# Shaping a nanobody against an FeS cluster biogenesis protein

An asparagine in a surface loop sits at the heart of this site on the FeS cluster biogenesis domain-containing protein of Fundicoccus ignavus, our target. The binder is a 120-residue nanobody. All structures and effects on binding described here are computed predictions, not laboratory measurements.

Target sequence: MMELTFTEAAVSALSERHAVNQLSLFYDAGTEVCACANSGVFRLIANDNNDPYDTIIDTNLGQVKAQGWAMIYLDAHNVIDYSSDRHSFVLKSERGFLNLNLSLKVLPNETVASK

Starting nanobody: QVQLVETGGGLVQAGGSLRLSCAASGNLPSSYVRGWFRQAPGKQRELVAAIAPLGQTNYADSVKGRFTISRDNTKGSVYLQMNSLKPEDTAVYYCAAGTSFTSEEAYRYWGRGTQVTVSS

Numbering runs sequentially along each chain, not by an antibody scheme. Initially, the nanobody's three binding loops divide the site: CDR1 meets target Glu8 and Asn60, CDR2 rests against Val11, Val20 and Leu61, and CDR3 hydrogen-bonds along Asp58, Thr59 and Asn60. Each mutant is compared with its parent, the best design so far, which changes only when a mutant improves on it.

## CDR2 and CDR3 along the target's Asn60 loop

Q: Does predicted binding survive valine in place of Pro53, glutamate in place of Gln56 and methionine in place of Phe101?

A: No, it weakens. In the parent, Pro53 leans on target Leu61, while Gln56 and Phe101 both touch Gly62. The mutant cannot be placed reliably, and no single swap can be blamed.

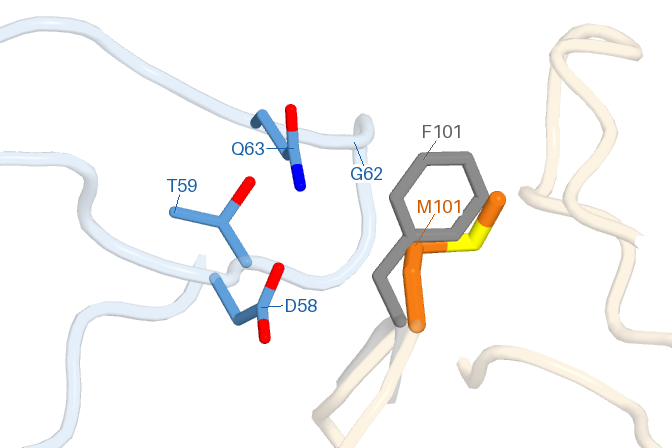
Methionine (orange) in place of Phe101 (gray), with target Asp58, Thr59 and Gly62 in blue. Throughout, dashed lines are the polar contacts of just the one model drawn; a bond that most other predictions lack is treated as absent in the text.

Q: Do tyrosine in place of Pro53 and lysine in place of Thr102 reduce predicted affinity?

A: Yes, they reduce it. Thr102 hydrogen-bonds to target Asp58, and lysine may be too long to substitute despite its complementary charge. The new contacts are uncertain, and the tyrosine could equally be responsible.

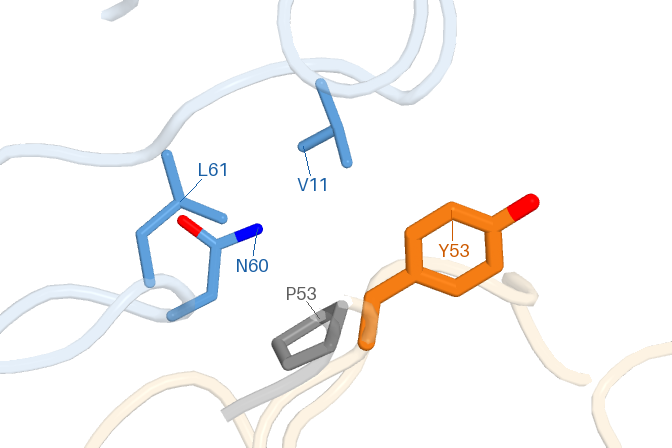
Tyrosine in place of Pro53, near target Val11, Asn60 and Leu61.

Q: Would a mutant with asparagine in place of Ser100 and tyrosine in place of Phe101 outcompete the parent?

A: No, it is predicted to lose. Both original residues hydrogen-bond to target Asp58, and Phe101 also pairs backbones with Thr59. Larger side chains might disturb this close fit, though no dependable structure confirms it.

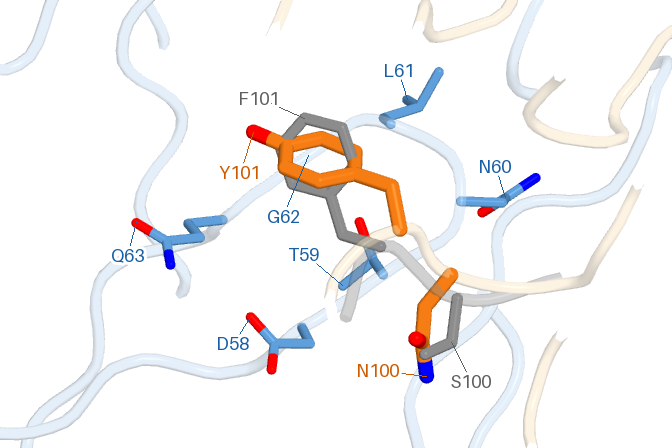
Asparagine in place of Ser100 and tyrosine in place of Phe101, along target Asp58 to Gln63.

Q: What happens to binding with tryptophan in place of Leu54 and tyrosine in place of Ser103?

A: Predicted binding decreases. Leu54 nestles against target Val11, Val20 and Leu61, whereas Ser103 only grazes Asp58. Either new ring might be too bulky, but the mutant's position is unresolved.

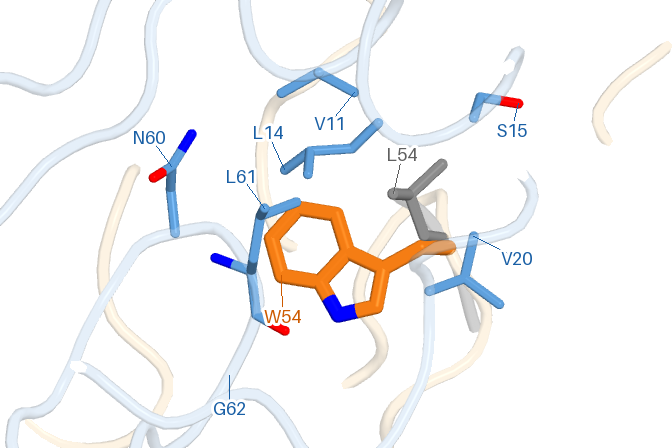
Tryptophan in place of Leu54, overlaid on the parent's pose, near target Val11, Val20 and Leu61.

## CDR1 and its neighbouring loops

Q: What's the verdict on glycine in place of Ser31 and leucine in place of Phe101?

A: Unfavorable: weaker predicted binding, with no clear docking arrangement. Ser31 lies against target Glu8 and makes a backbone hydrogen bond with Asn60. Glycine may loosen CDR1, although leucine's effect cannot be separated out.

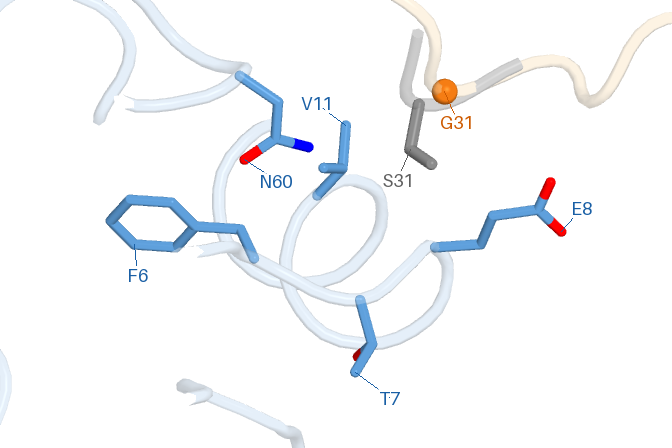
Glycine in place of Ser31, overlaid on the parent's pose, near target Glu8 and Asn60.

Q: Is serine in place of Pro29 harmful or helpful to the complex?

A: Harmful, in the prediction, which no longer settles on a pose. Pro29 hardly reaches target Glu8, so contacts do not explain this. Its rigid ring may hold CDR1 in shape.

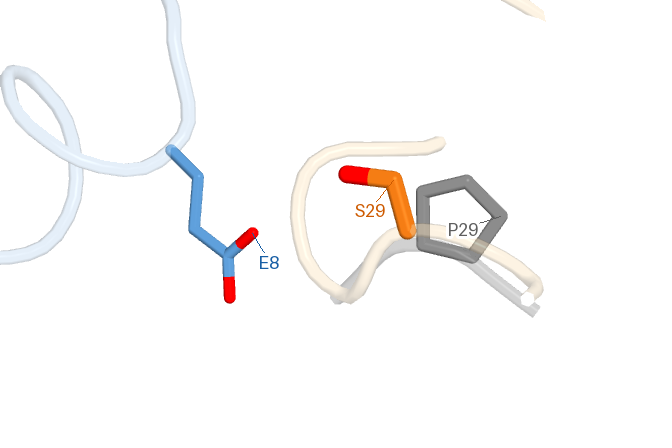
Serine in place of Pro29, beside target Glu8.

Q: Does binding survive alanine in place of Pro53 and tyrosine in place of Phe101 intact?

A: No, modelled binding weakens and the placement becomes doubtful. Alanine offers target Leu61 less surface than proline, while tyrosine adds a hydroxyl to the residue lying on Gly62. Either could matter.

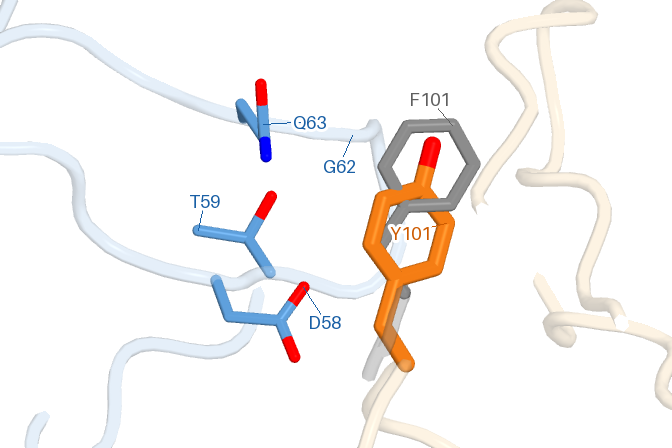
Tyrosine in place of Phe101, near target Asp58, Thr59 and Gly62.

Q: Do leucine in place of Ser31 and lysine in place of Ser100 reduce affinity?

A: Yes, predicted affinity falls. The parent's small serines sit against target Glu8 and Asp58, respectively. Longer side chains may crowd those spots, though their contacts cannot be assigned.

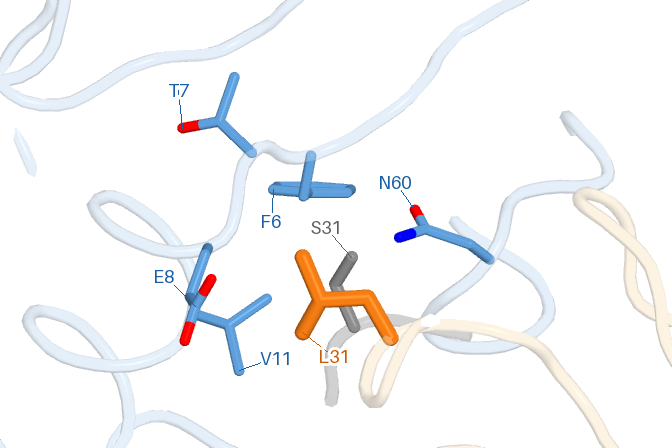
Leucine in place of Ser31, near target Glu8, Val11 and Asn60.

Q: Would phenylalanine in place of Ser31, valine in place of Pro53 and tyrosine in place of Thr102 let a mutant outcompete the parent?

A: No, it is expected to lose. Large rings replace small residues that met target Glu8, Asn60 and Asp58. Crowding is plausible, but there is no trustworthy complex to inspect.

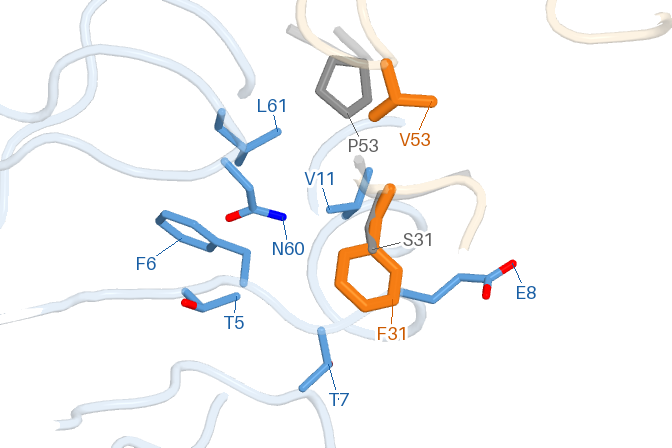
Phenylalanine in place of Ser31 and valine in place of Pro53, near target Glu8, Asn60 and Leu61.

Q: What happens with asparagine in place of Ser30, leucine in place of Val33 and isoleucine in place of Ser100?

A: Computed binding decreases, leaving the geometry unclear. The original residues contact target Glu8, Asn60 and Asp58, respectively. Isoleucine has no hydroxyl to offer Asp58, which is one possible cost.

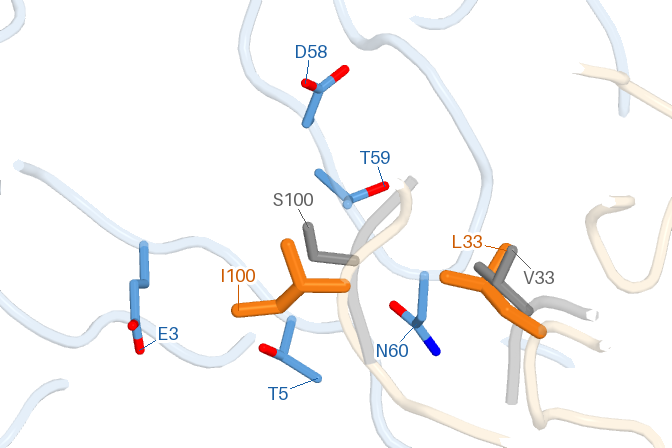
Isoleucine in place of Ser100 and leucine in place of Val33, near target Asp58 and Asn60.

## CDR2 and the target's nonpolar patch

Q: What's the verdict on histidine in place of Leu54, threonine in place of Ser100 and leucine in place of Phe101?

A: Unfavorable: binding is predicted to weaken. Polar histidine may suit target Val11, Val20 and Leu61 less well than leucine does. With simultaneous swaps and an uncertain pose, that remains an inference.

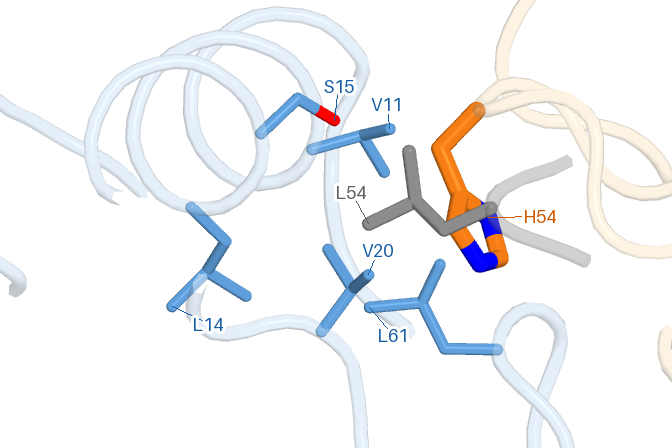
Histidine in place of Leu54, near target Val11, Val20 and Leu61.

Q: Is glutamate in place of Gln56, alone, harmful or helpful?

A: Neither; it is predicted to be roughly neutral, and the parent stays. Glutamate still touches target Gly62 but lacks glutamine's amide donor, and the hydrogen bond to the Gln63 backbone disappears. That bond apparently matters little.

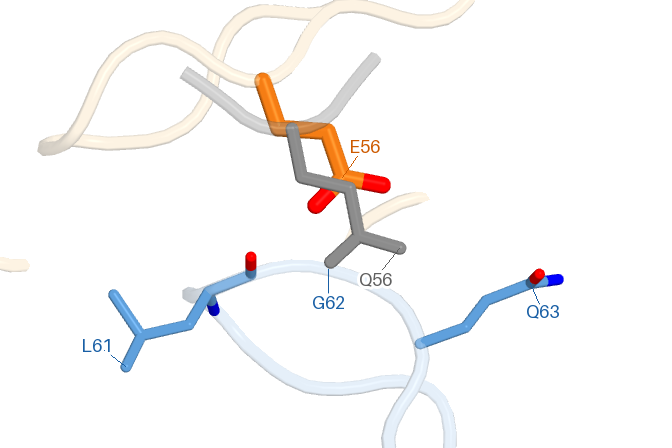
Glutamate in place of Gln56, near target Leu61, Gly62 and Gln63.

Q: Does binding survive alanine in place of Val33, phenylalanine in place of Leu54 and threonine in place of Ser100?

A: Yes, and predicted binding improves greatly, making this the new parent. Ala33 still touches target Asn60. Phe54 retains leucine's contacts and also reaches Leu14 and Ser15 on the target helix, suggesting that its ring fills the patch more fully.

Thr100 keeps the hydrogen bond to target Asp58 and, with its extra methyl group, fits against Glu3, Asp58 and Thr59. Elsewhere, Ser31 gains contact with target Val11 and Thr99 a backbone hydrogen bond with Thr5, while Ser30 loses its bond to Glu8 and Thr102 its packing against Asp58. The gain belongs to the three swaps together.

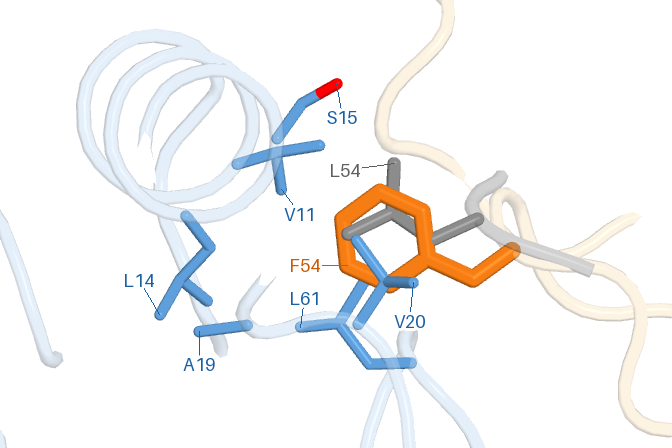
Phenylalanine in place of Leu54, near target Val11, Leu14, Ser15, Val20 and Leu61.

## CDR3 and the target's strands

Q: Does methionine in place of Phe101 reduce affinity?

A: No, it raises predicted affinity and is carried forward. Met101 keeps the backbone hydrogen bonds with target Asp58 and Thr59 and the contact with Gly62, while neighbouring Thr102 settles against Asp58 again. A flexible side chain may let CDR3 seat better. This swap was also in the first, losing mutant, so a poor combination need not condemn each member.

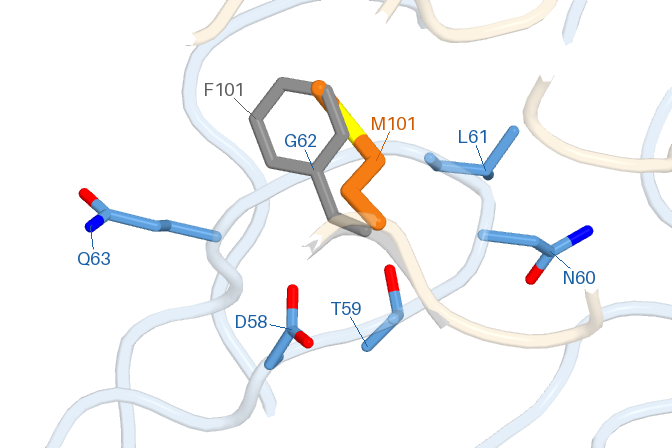
Methionine in place of Phe101, along target Asp58 to Gln63.

Q: Would a mutant with valine in place of Pro53 and arginine in place of Thr99 outcompete the parent?

A: Yes, the prediction suggests it would, and both swaps are kept. Arg99 preserves threonine's contacts with target Thr5 and Asn60 and adds a salt bridge to Glu3. Val53 only brushes target Val11 and Leu61, having lost proline's closer fit to Leu61. The charge pair is the likelier explanation, but neither swap is tested alone.

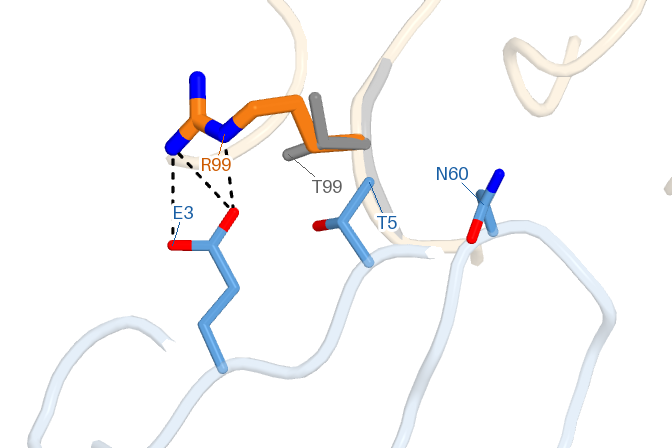
Arginine in place of Thr99, near target Glu3, Thr5 and Asn60.

## The target's helix and amino terminus

Q: What happens to binding with leucine in place of Phe54?

A: Predicted binding decreases, so Phe54 stays. Leucine touches target Val11, Val20 and Leu61 but misses Leu14 and Ser15, and binder Ser31 loses Val11. Val53 gains contacts with target Val11, Asn60 and Leu61 without making up the difference. This reversal isolates the ring's value.

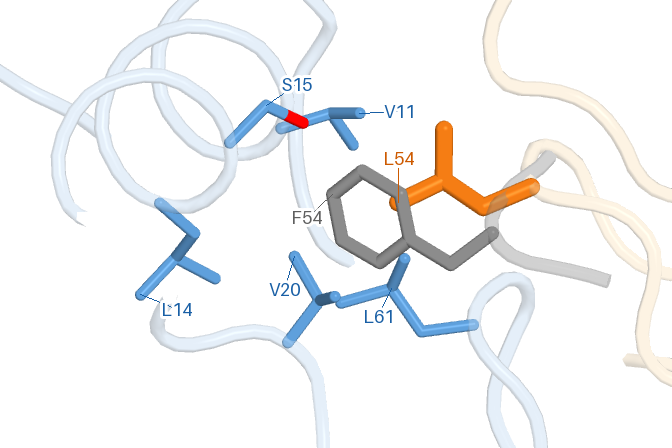
Leucine in place of Phe54, near target Val11, Leu14, Ser15, Val20 and Leu61.

Q: What's the verdict on tryptophan in place of Ser103?

A: Unfavorable: weaker modelled binding. Tryptophan trades a backbone hydrogen bond with target Asp58 for contact with Met1 and Glu3. Binder Gln56 gains contacts with target Gly62 and Gln63, but Arg99 loses its hydrogen bond with Thr5, and Thr100 loses its Asp58 bond and Glu3 contact. The bulky ring seems to unseat CDR3.

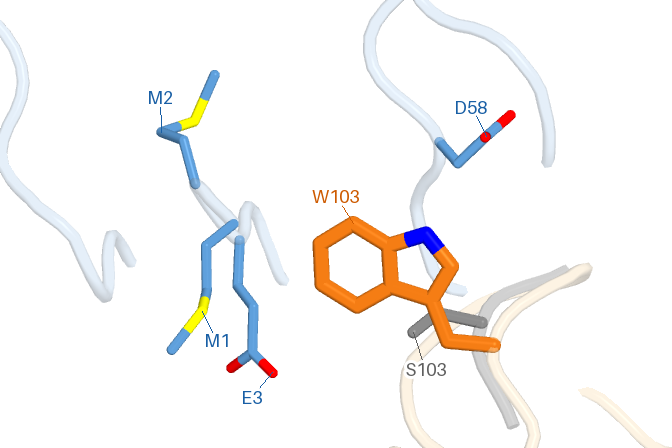
Tryptophan in place of Ser103, near target Met1, Glu3 and Asp58.

## The whole interface

The best design carries Ala33, Val53, Phe54, Arg99, Thr100 and Met101. It is predicted to bind far better than the starting nanobody, with a confidently modelled interface.

Final nanobody: QVQLVETGGGLVQAGGSLRLSCAASGNLPSSYARGWFRQAPGKQRELVAAIAVFGQTNYADSVKGRFTISRDNTKGSVYLQMNSLKPEDTAVYYCAAGRTMTSEEAYRYWGRGTQVTVSS

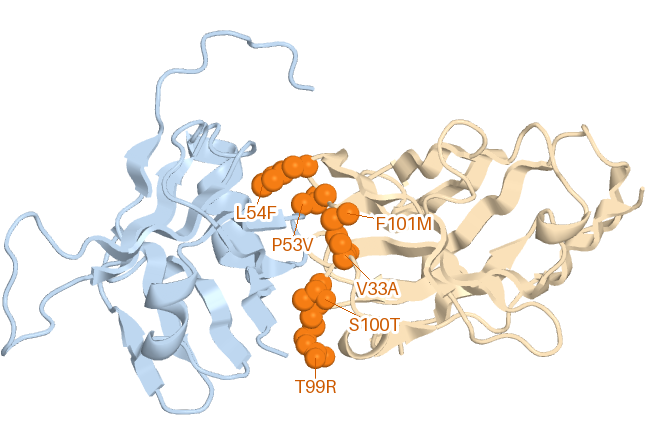
The final complex, with the target pale blue, the binder pale orange and side chains that differ from the start as orange spheres.

The predictions favor phenylalanine at binder position 54, spanning target Val11, Leu14, Ser15, Val20 and Leu61, and flexible methionine at 101, whose backbone pairs with target Thr59. Single swaps support both. Combined swaps also favor arginine at 99, facing target Glu3, and threonine at 100, hydrogen-bonded to Asp58.

Around these, the predictions favor keeping Pro29 and small side chains at binder positions 31, 33, 102 and 103, close to target Glu8, Asn60 and Asp58. They argue against serine at 29 and tryptophan at 103. More tentatively, since these appear only in combinations, they discourage histidine or tryptophan at 54, tyrosine or leucine at 101, and bulky residues at 31, 100 or 102.